Mutating an antibody Fv against a YozE SAM-like protein

The starting design is an antibody Fv, with a heavy chain (HC) and a light chain (LC), modelled against a YozE SAM-like domain-containing protein from Lactobacillaceae. All structures and outcomes here are computed predictions, untested by experiment.

Target: MEFDSVREAMEFLISYNESPRENMKVDGHEPSFEDLQEANREALYSACDLLGMSDLYLHLDEQTA

Starting design: VH: EVQLQQSGAELVKPGASVKLSCKASGYTSTNSWLHWVKQRPGQGLEWIGLIYTEPGIEYYNEKFKTRATLTVDKSSSTAYMQLSSLTSEDSAVYYCARQEYIGDYFTIDVWGTGTTVTVSS VL: QIVLTQSPALMAASPGEKVTITCSVSSSSSNNYVHWYQQKSETSPKPWIYGTSNLFSGVPIRFSGSGSGTSYSLTISSLEAEDAATYYCQQSYGAGLTFGGGTKLEIK

In silico complex, binder last:
Amino acid sequence: MEFDSVREAMEFLISYNESPRENMKVDGHEPSFEDLQEANREALYSACDLLGMSDLYLHLDEQTA
Amino acid sequence: EVQLQQSGAELVKPGASVKLSCKASGYTSTNSWLHWVKQRPGQGLEWIGLIYTEPGIEYYNEKFKTRATLTVDKSSSTAYMQLSSLTSEDSAVYYCARQEYIGDYFTIDVWGTGTTVTVSS
Amino acid sequence: QIVLTQSPALMAASPGEKVTITCSVSSSSSNNYVHWYQQKSETSPKPWIYGTSNLFSGVPIRFSGSGSGTSYSLTISSLEAEDAATYYCQQSYGAGLTFGGGTKLEIK
């Protein structure tokens, strides 16, 4: 999942997390907890990439000590 | 230039299902917010649902969530809406519509050509 | 649930007249703007005004939009015959769209 801007990534995260789960589906089925975590993670990673913060999810800080 | 070309008119019987298509022309945008909207003859616009074309998350108007199914085939840049258990109340024109940023505003910037569905016995 | 109420539902006016169409939102929200669409008979809606007051490309400058909070309007400064259409206001609420009931504008 890639966004053209941080604003679009935030719009997606806010919009879908504010929407009632009972009206939501993922690939045509009821969303699992893991489905929703994946959507959040992918949008957050895209936002991090756009901000030059990909080290937050590549965990490079754990490797540099 | 993005255009949304919709499939041709459908004549169906009550209780059947219909699957409508909406093809984007041009190259595929990254994540697109694609809405589906119903308009009965002489009536206003009624929102059916939204699909985020990546990663395939769908959000429905509660009125339609048990009968409508939104899908996307990214390889063909085509979105679909299936509507089941049709009644005469479903006789309408169905539009797909893309929501996108224009400046700081998030708005519908492209409407599809519309597909007329007629449900008759 | 947000309801957009347009007024009037139907109106007729002569060429050259100033026309104002209103859109009332049932409650104030963090969204402090509306969008407008023009629809002529047997055609798809067209994007017309976005963010309350911004014209889409190709929209004549005789059109303008204004408003804030719960009250918005679309104004045609000098009506032309080609402006006969139905106009819809729209606001997003969460992931959903809400449309006004429409205002049908006819030429006398």

Numbering is sequential along each chain, and residues without an HC or LC label are the target's. HC Trp33, Tyr52, Ile57, Tyr101 and Phe106 cover a helical face bearing Arg7, Glu8, Glu11, Phe12 and Ser15. HC residues 56 to 60 run alongside the stretch from Asn23 to Asp27, pairing backbone to backbone. This is the first working design, and each new design is built on the working design and compared with it.

1. Q: Would you expect HC Trp33Phe to loosen the binder's hold on the target? A: Yes, the predicted hold loosens. In CDR-H1, tryptophan spans Glu11, Phe12 and Ser15. Phenylalanine keeps the first two but misses Ser15, suggesting that a single ring covers too little of the helix.

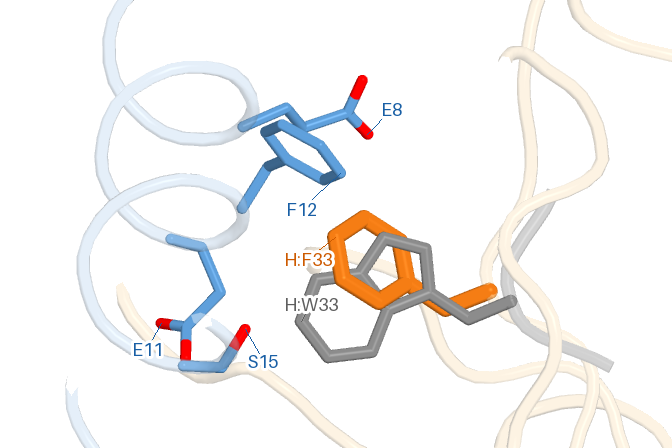
HC Trp33Phe near Glu11, Phe12 and Ser15, with the old side chain gray, the new one orange and target residues blue. The close-ups each come from a single predicted structure, whose polar contacts are dashed; some don't hold up in repeat predictions, and the text doesn't count them.

2. Q: After HC Ile57Lys, does the binder bind more or less avidly? A: Less avidly, the model suggests. This CDR-H2 isoleucine rests against Phe12, whereas lysine lies against Tyr16 and Ala39. A flexible, charged side chain probably suits this hydrophobic spot poorly, even though LC Gly94 gains a hydrogen bond to Ser15.

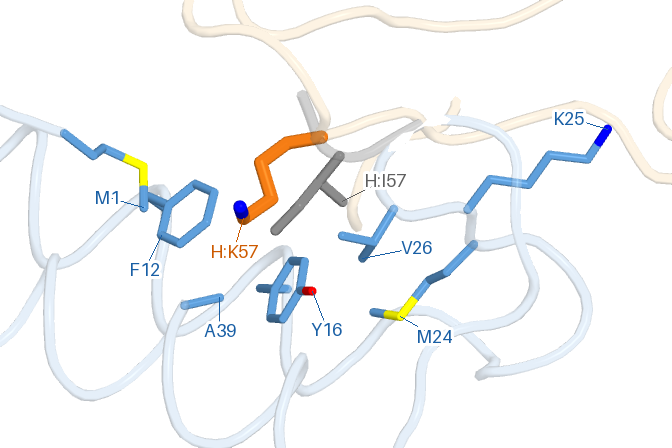
HC Ile57Lys near Phe12, Tyr16 and Ala39.

3. Q: How does HC Pro55Met fare against the working design? A: About equally, by prediction. Methionine preserves this CDR-H2 position's contact with Met1 and also reaches Ala39. The extra nonpolar contact brings no evident benefit, and proline stays.

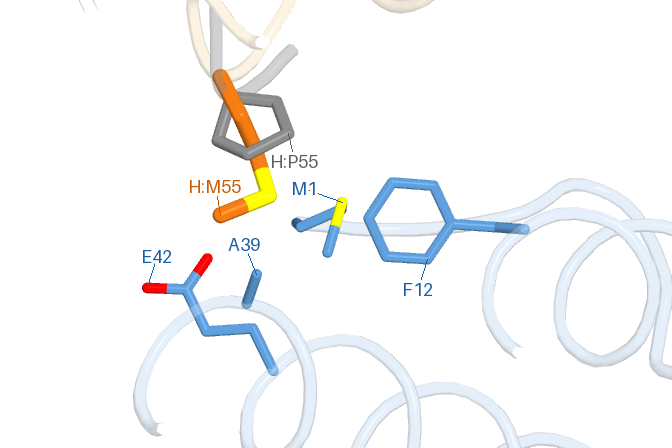
HC Pro55Met near Met1 and Ala39.

4. Q: Would HC Glu54Val weaken the hold? A: No, the computed hold is essentially unchanged. Both side chains only graze Met1, so charge seems to matter little at this edge of CDR-H2. Glutamate remains.

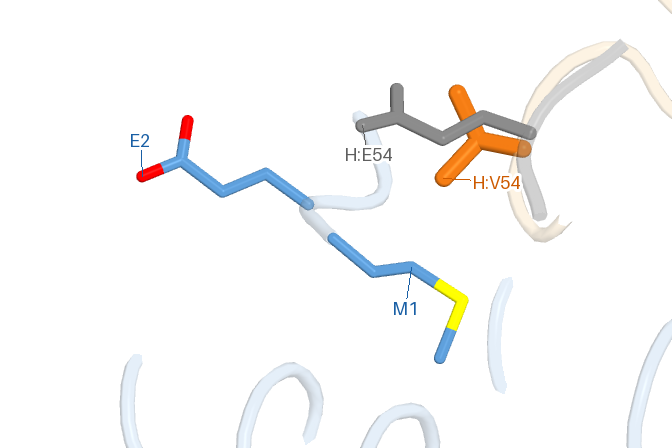
HC Glu54Val near Met1 and Glu2.

5. Q: With HC Gly56Asn, is binding more or less avid? A: More avid, in the prediction. Asparagine keeps glycine's backbone pairing with Asp27, adds another backbone hydrogen bond to it and nestles against it. This closer fit between CDR-H2 and the target loop apparently outweighs the loss of HC Glu58's bond to Asp27. The mutation joins the working design.

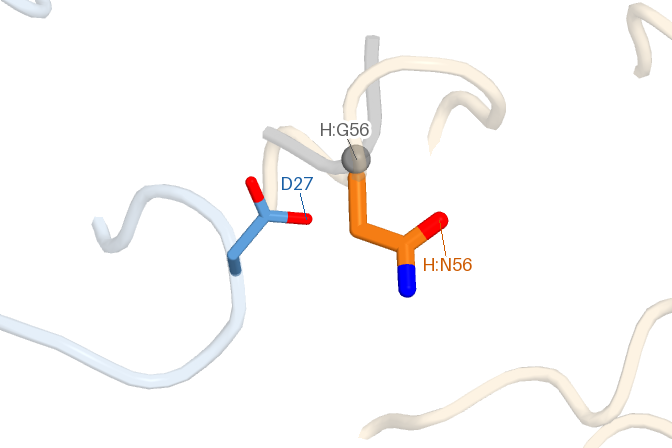
HC Gly56Asn beside Asp27.

6. Q: How does HC Ile57Leu compare? A: It is predicted to fare worse. Leucine touches Phe12 and Tyr16, as isoleucine now does. HC Asn56 loses a hydrogen bond to Asp27, but HC Glu58 and HC Lys65 each gain one to the target, so the contacts offer no clear explanation.

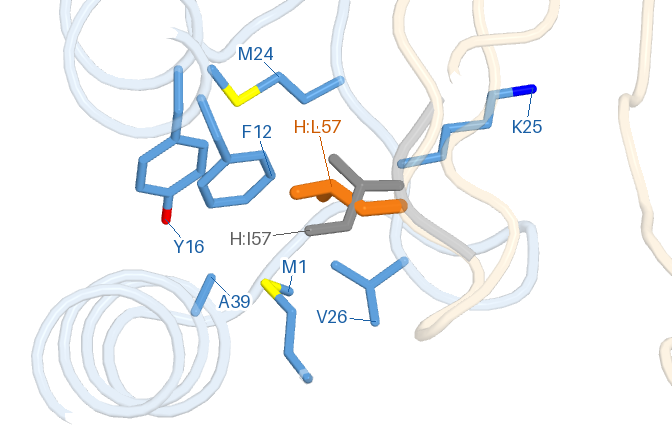
HC Ile57Leu near Phe12 and Tyr16.

7. Q: Would you expect HC Asn56Ile/Glu58Asp to loosen the hold? A: Yes, it loosens in the model. Isoleucine gives up the bonds to Asp27 and only brushes Lys25 and Val26. Aspartate keeps the backbone pairing with Lys25 but loses glutamate's packing against that residue and its hydrogen bond to the Gly28 backbone. Either mutation could be responsible.

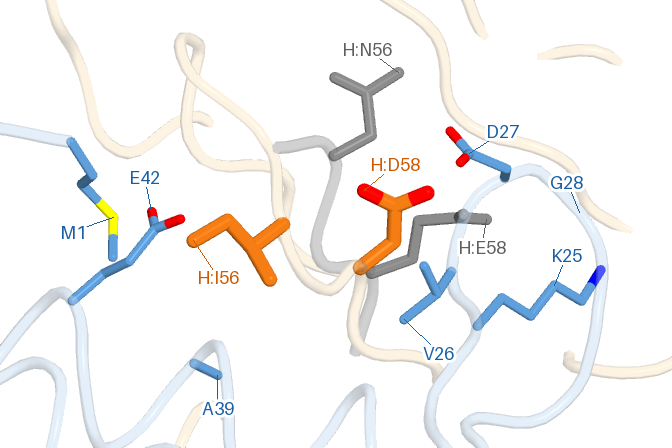
HC Asn56Ile/Glu58Asp near Lys25, Val26, Asp27 and Gly28.

8. Q: After HC Asp104Pro, is the target bound more or less avidly? A: Less avidly, as computed. This CDR-H3 aspartate lies against Arg7 and forms a salt bridge with it, while proline offers only a backbone hydrogen bond. HC Trp33 and HC Tyr101 also lose bonds to Glu8 and Glu11, respectively. New LC contacts at Glu18 and Ser19 apparently cannot compensate.

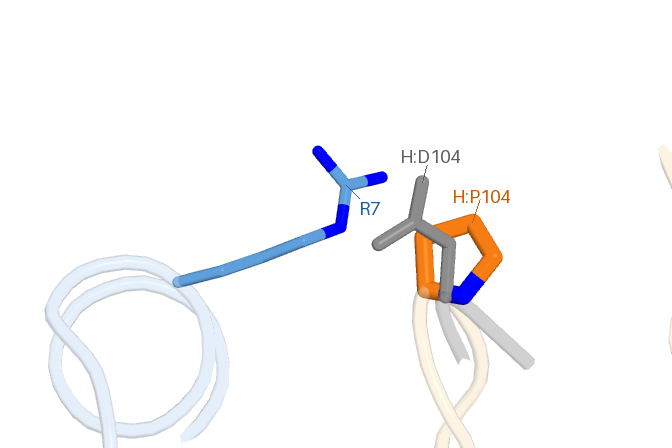
HC Asp104Pro beside Arg7.

9. Q: Could you describe how HC Tyr52Met fares? A: Worse, according to the prediction. The CDR-H2 tyrosine touches Met1, Phe3 and Phe12, but methionine retains only Phe12. The same bonds to Glu8 and Glu11 disappear, while the LC gains bonds to Ser15 and Ser19. A broad ring probably fills this hydrophobic cluster better than a slender chain.

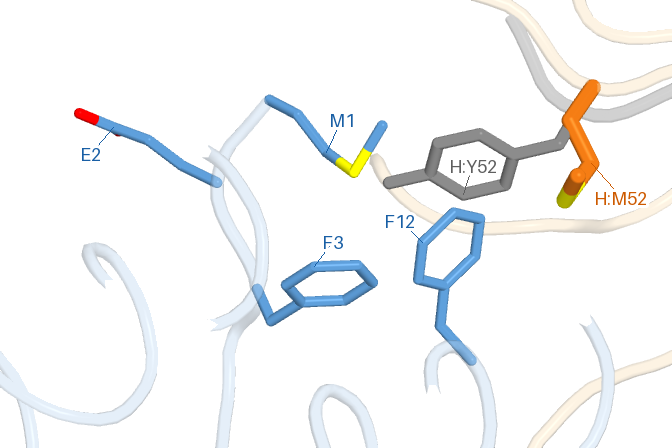
HC Tyr52Met near Met1, Phe3 and Phe12.

10. Q: Should HC Glu58Tyr loosen the hold? A: Yes, the predicted hold is far looser. Tyrosine keeps the backbone pairing with Lys25 but loses both the packing there and the bond to Gly28. HC Asn56's bonds to Asp27 also go, as does HC Trp33's to Glu8. Losing glutamate's reach to Gly28 may unsettle the neighboring loop contacts.

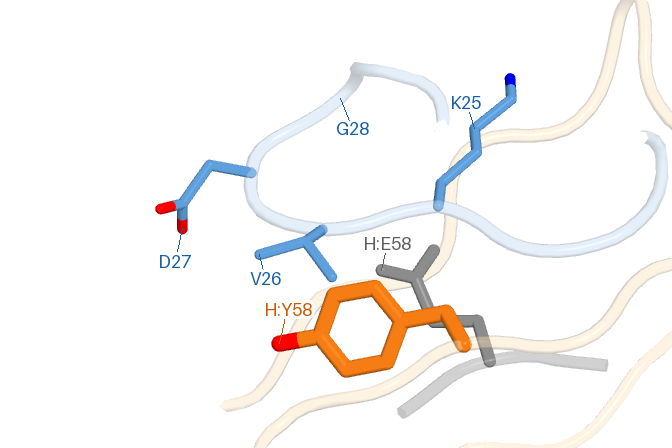
HC Glu58Tyr near Lys25, Asp27 and Gly28.

11. Q: Does HC Trp33Tyr make binding more or less avid? A: Less avid, the model indicates. Tryptophan here donates a hydrogen bond to Glu8 and presses against Glu11 and Phe12. Tyrosine merely skims Phe3 and Phe12. As with phenylalanine, a smaller ring seems a poor substitute, even with a hydroxyl.

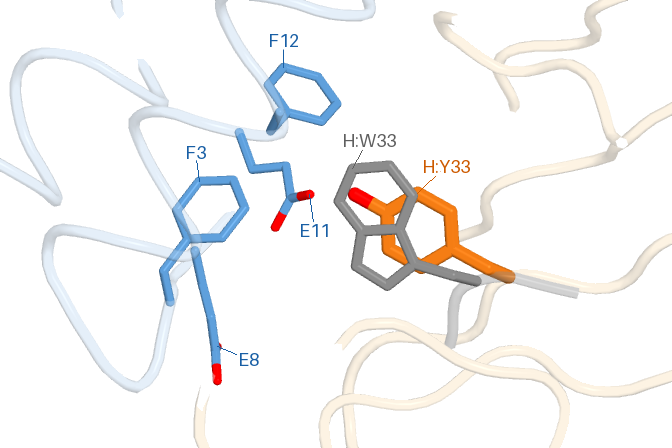
HC Trp33Tyr near Phe3, Glu8, Glu11 and Phe12.

12. Q: How does HC Tyr101Arg/Phe106His measure up? A: It fares worse in the computation. In CDR-H3, tyrosine covers Arg7, Glu8 and Glu11, hydrogen bonding to the last. Arginine forms a salt bridge with Glu11 but puts positive charge near Arg7, and histidine lets go of most of phenylalanine's contact with Glu11. Repulsion or lost packing could explain the result, so neither mutation can be singled out.

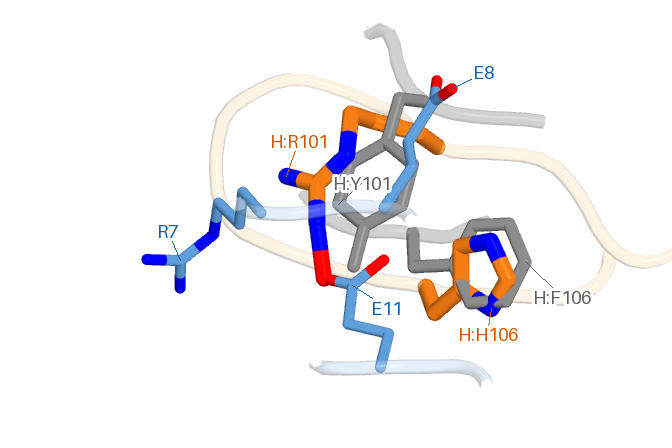
HC Tyr101Arg/Phe106His near Arg7, Glu8 and Glu11.

13. Q: Would you expect HC Glu58Asp alone to loosen the hold? A: Yes, the modelled hold loosens. The charge and backbone pairing survive, but the Lys25 packing and Gly28 bond do not, and HC Asn56 loses its bonds to Asp27. Aspartate is one carbon shorter, which suggests that charge is not enough without the reach.

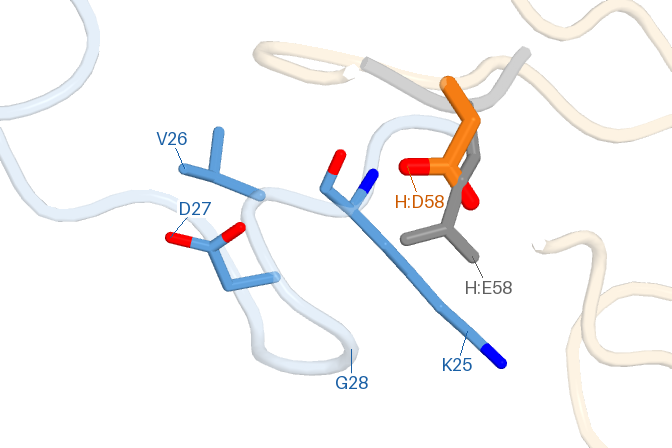
HC Glu58Asp near Lys25, Asp27 and Gly28.

14. Q: After LC Ser92Asp, is binding more or less avid? A: Apparently neither; predicted binding is about the same. This CDR-L3 position makes no lasting contact with the target as either residue, which probably explains why the added charge matters little. Serine stays.

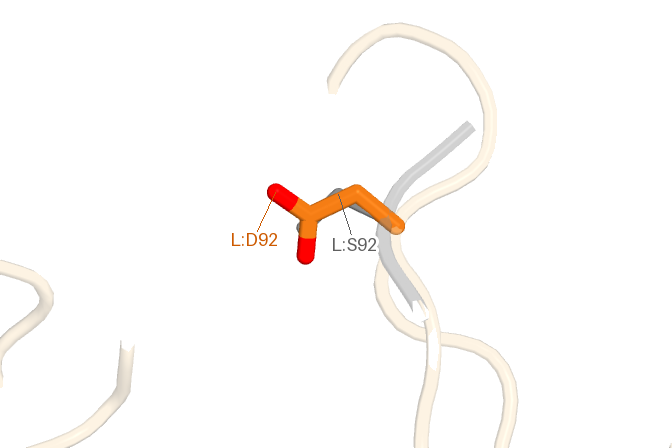
LC Ser92Asp, with no target residue close enough to be drawn.

15. Q: Briefly, how does LC Gly94Ser fare? A: It is predicted to fare better. Glycine lightly touches Ser15 and Glu18 from CDR-L3, and serine extends that faint contact to Ser19, while HC Ile57 gains contact with Val26. Serine may steady the loop, though these small changes leave the cause uncertain. The working design adopts it.

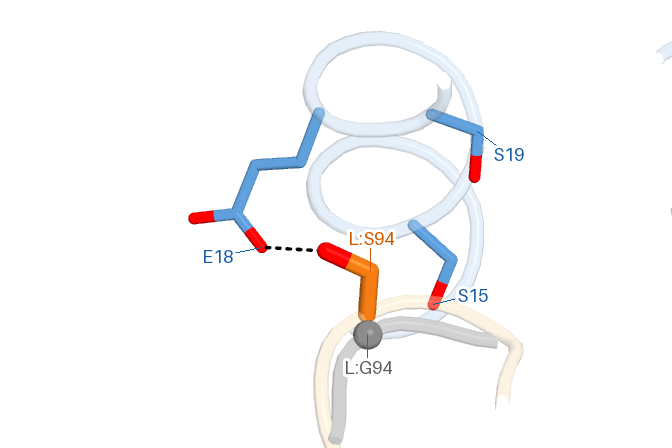
LC Gly94Ser near Ser15, Glu18 and Ser19.

16. Q: Would HC Glu58Asp/LC Ser94Gln weaken the hold? A: Yes, the computed hold weakens. Glutamine makes more contact than serine, lying against Glu18 and Ser19 and bonding to the Glu18 backbone. Aspartate again forfeits the Lys25 packing and Gly28 bond, and HC Asn56's backbone comes away from Asp27. Since aspartate was unfavorable alone, it may account for the result, leaving glutamine's own effect unknown.

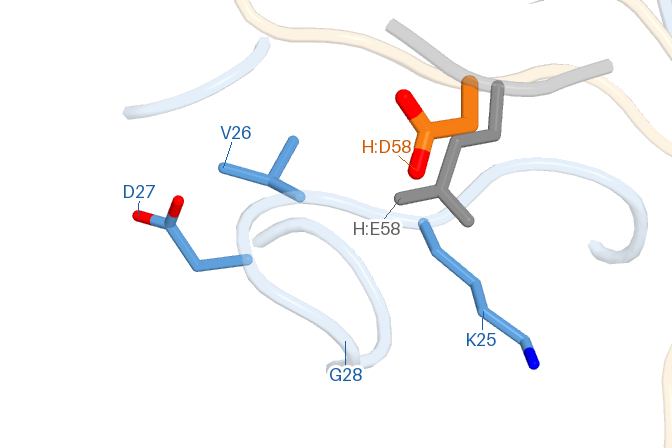
HC Glu58Asp near Lys25, Asp27 and Gly28.

17. Q: After HC Asn31Lys/Tyr101Phe, does the binder bind more or less avidly? A: More avidly, the model predicts. In CDR-H1, lysine turns a glancing contact with Glu2 into a hydrogen bond to its backbone. Phenylalanine stays against Arg7 and Glu8 and trades the hydrogen bond to Glu11 for packing, while HC Asp104 adds a backbone bond to Arg7. Neither mutation is tried alone, so the gain belongs to the pair, and both are kept.

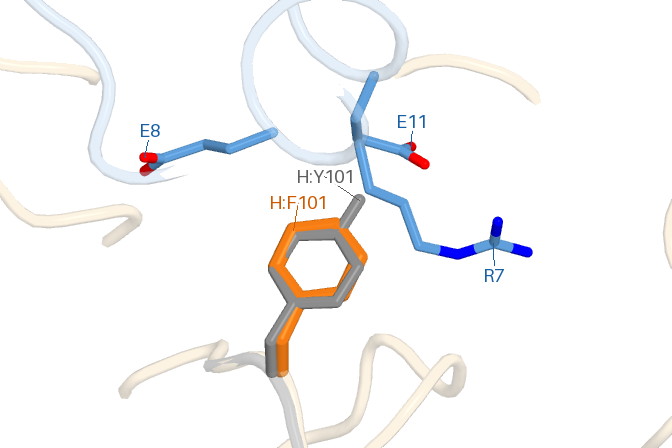
HC Tyr101Phe near Arg7, Glu8 and Glu11.

The best design overall carries HC Asn31Lys/Gly56Asn/Tyr101Phe and LC Gly94Ser. It is predicted to bind far better than the start, with a confidently modelled interface in which LC Ser94 now hydrogen bonds to Glu18.

Final design: VH: EVQLQQSGAELVKPGASVKLSCKASGYTSTKSWLHWVKQRPGQGLEWIGLIYTEPNIEYYNEKFKTRATLTVDKSSSTAYMQLSSLTSEDSAVYYCARQEFIGDYFTIDVWGTGTTVTVSS VL: QIVLTQSPALMAASPGEKVTITCSVSSSSSNNYVHWYQQKSETSPKPWIYGTSNLFSGVPIRFSGSGSGTSYSLTISSLEAEDAATYYCQQSYSAGLTFGGGTKLEIK

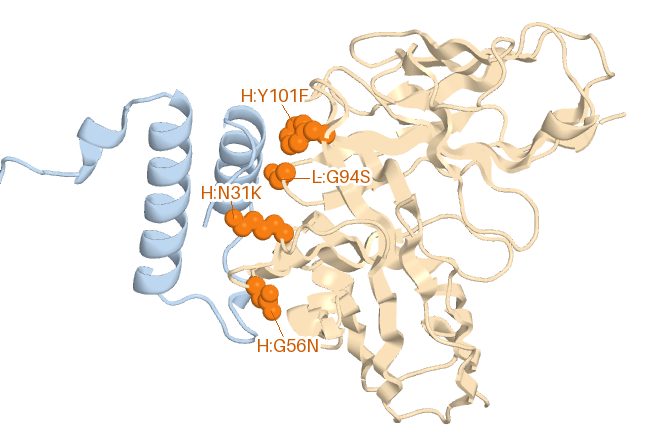
The final complex, with the target pale blue, the binder pale orange and side chains that differ from the start as orange spheres.

What does this target want from a binder? On the helix and the neighboring Phe3, the predictions favor broad aromatic cover: tryptophan at HC 33, tyrosine at HC 52 and, as the best design has them, phenylalanines at HC 101 and 106. They also favor isoleucine at HC 57 against Phe12 and aspartate at HC 104 opposite Arg7.

Along the target's strand and loop, they favor backbone pairing supported by asparagine at HC 56 and by glutamate at HC 58, which reaches Gly28. At the margins, they favor serine over glycine at LC 94, and lysine at HC 31 in combination with HC Phe101. HC 54, HC 55 and LC 92 tolerate the substitutions tried.

The predictions argue against shrinking the aromatics at HC 33 and 52, putting lysine or leucine at HC 57, replacing the Arg7 salt bridge partner with proline, and combining HC Arg101 with HC His106. They also disfavor aspartate at HC 58 and, most strongly, tyrosine there.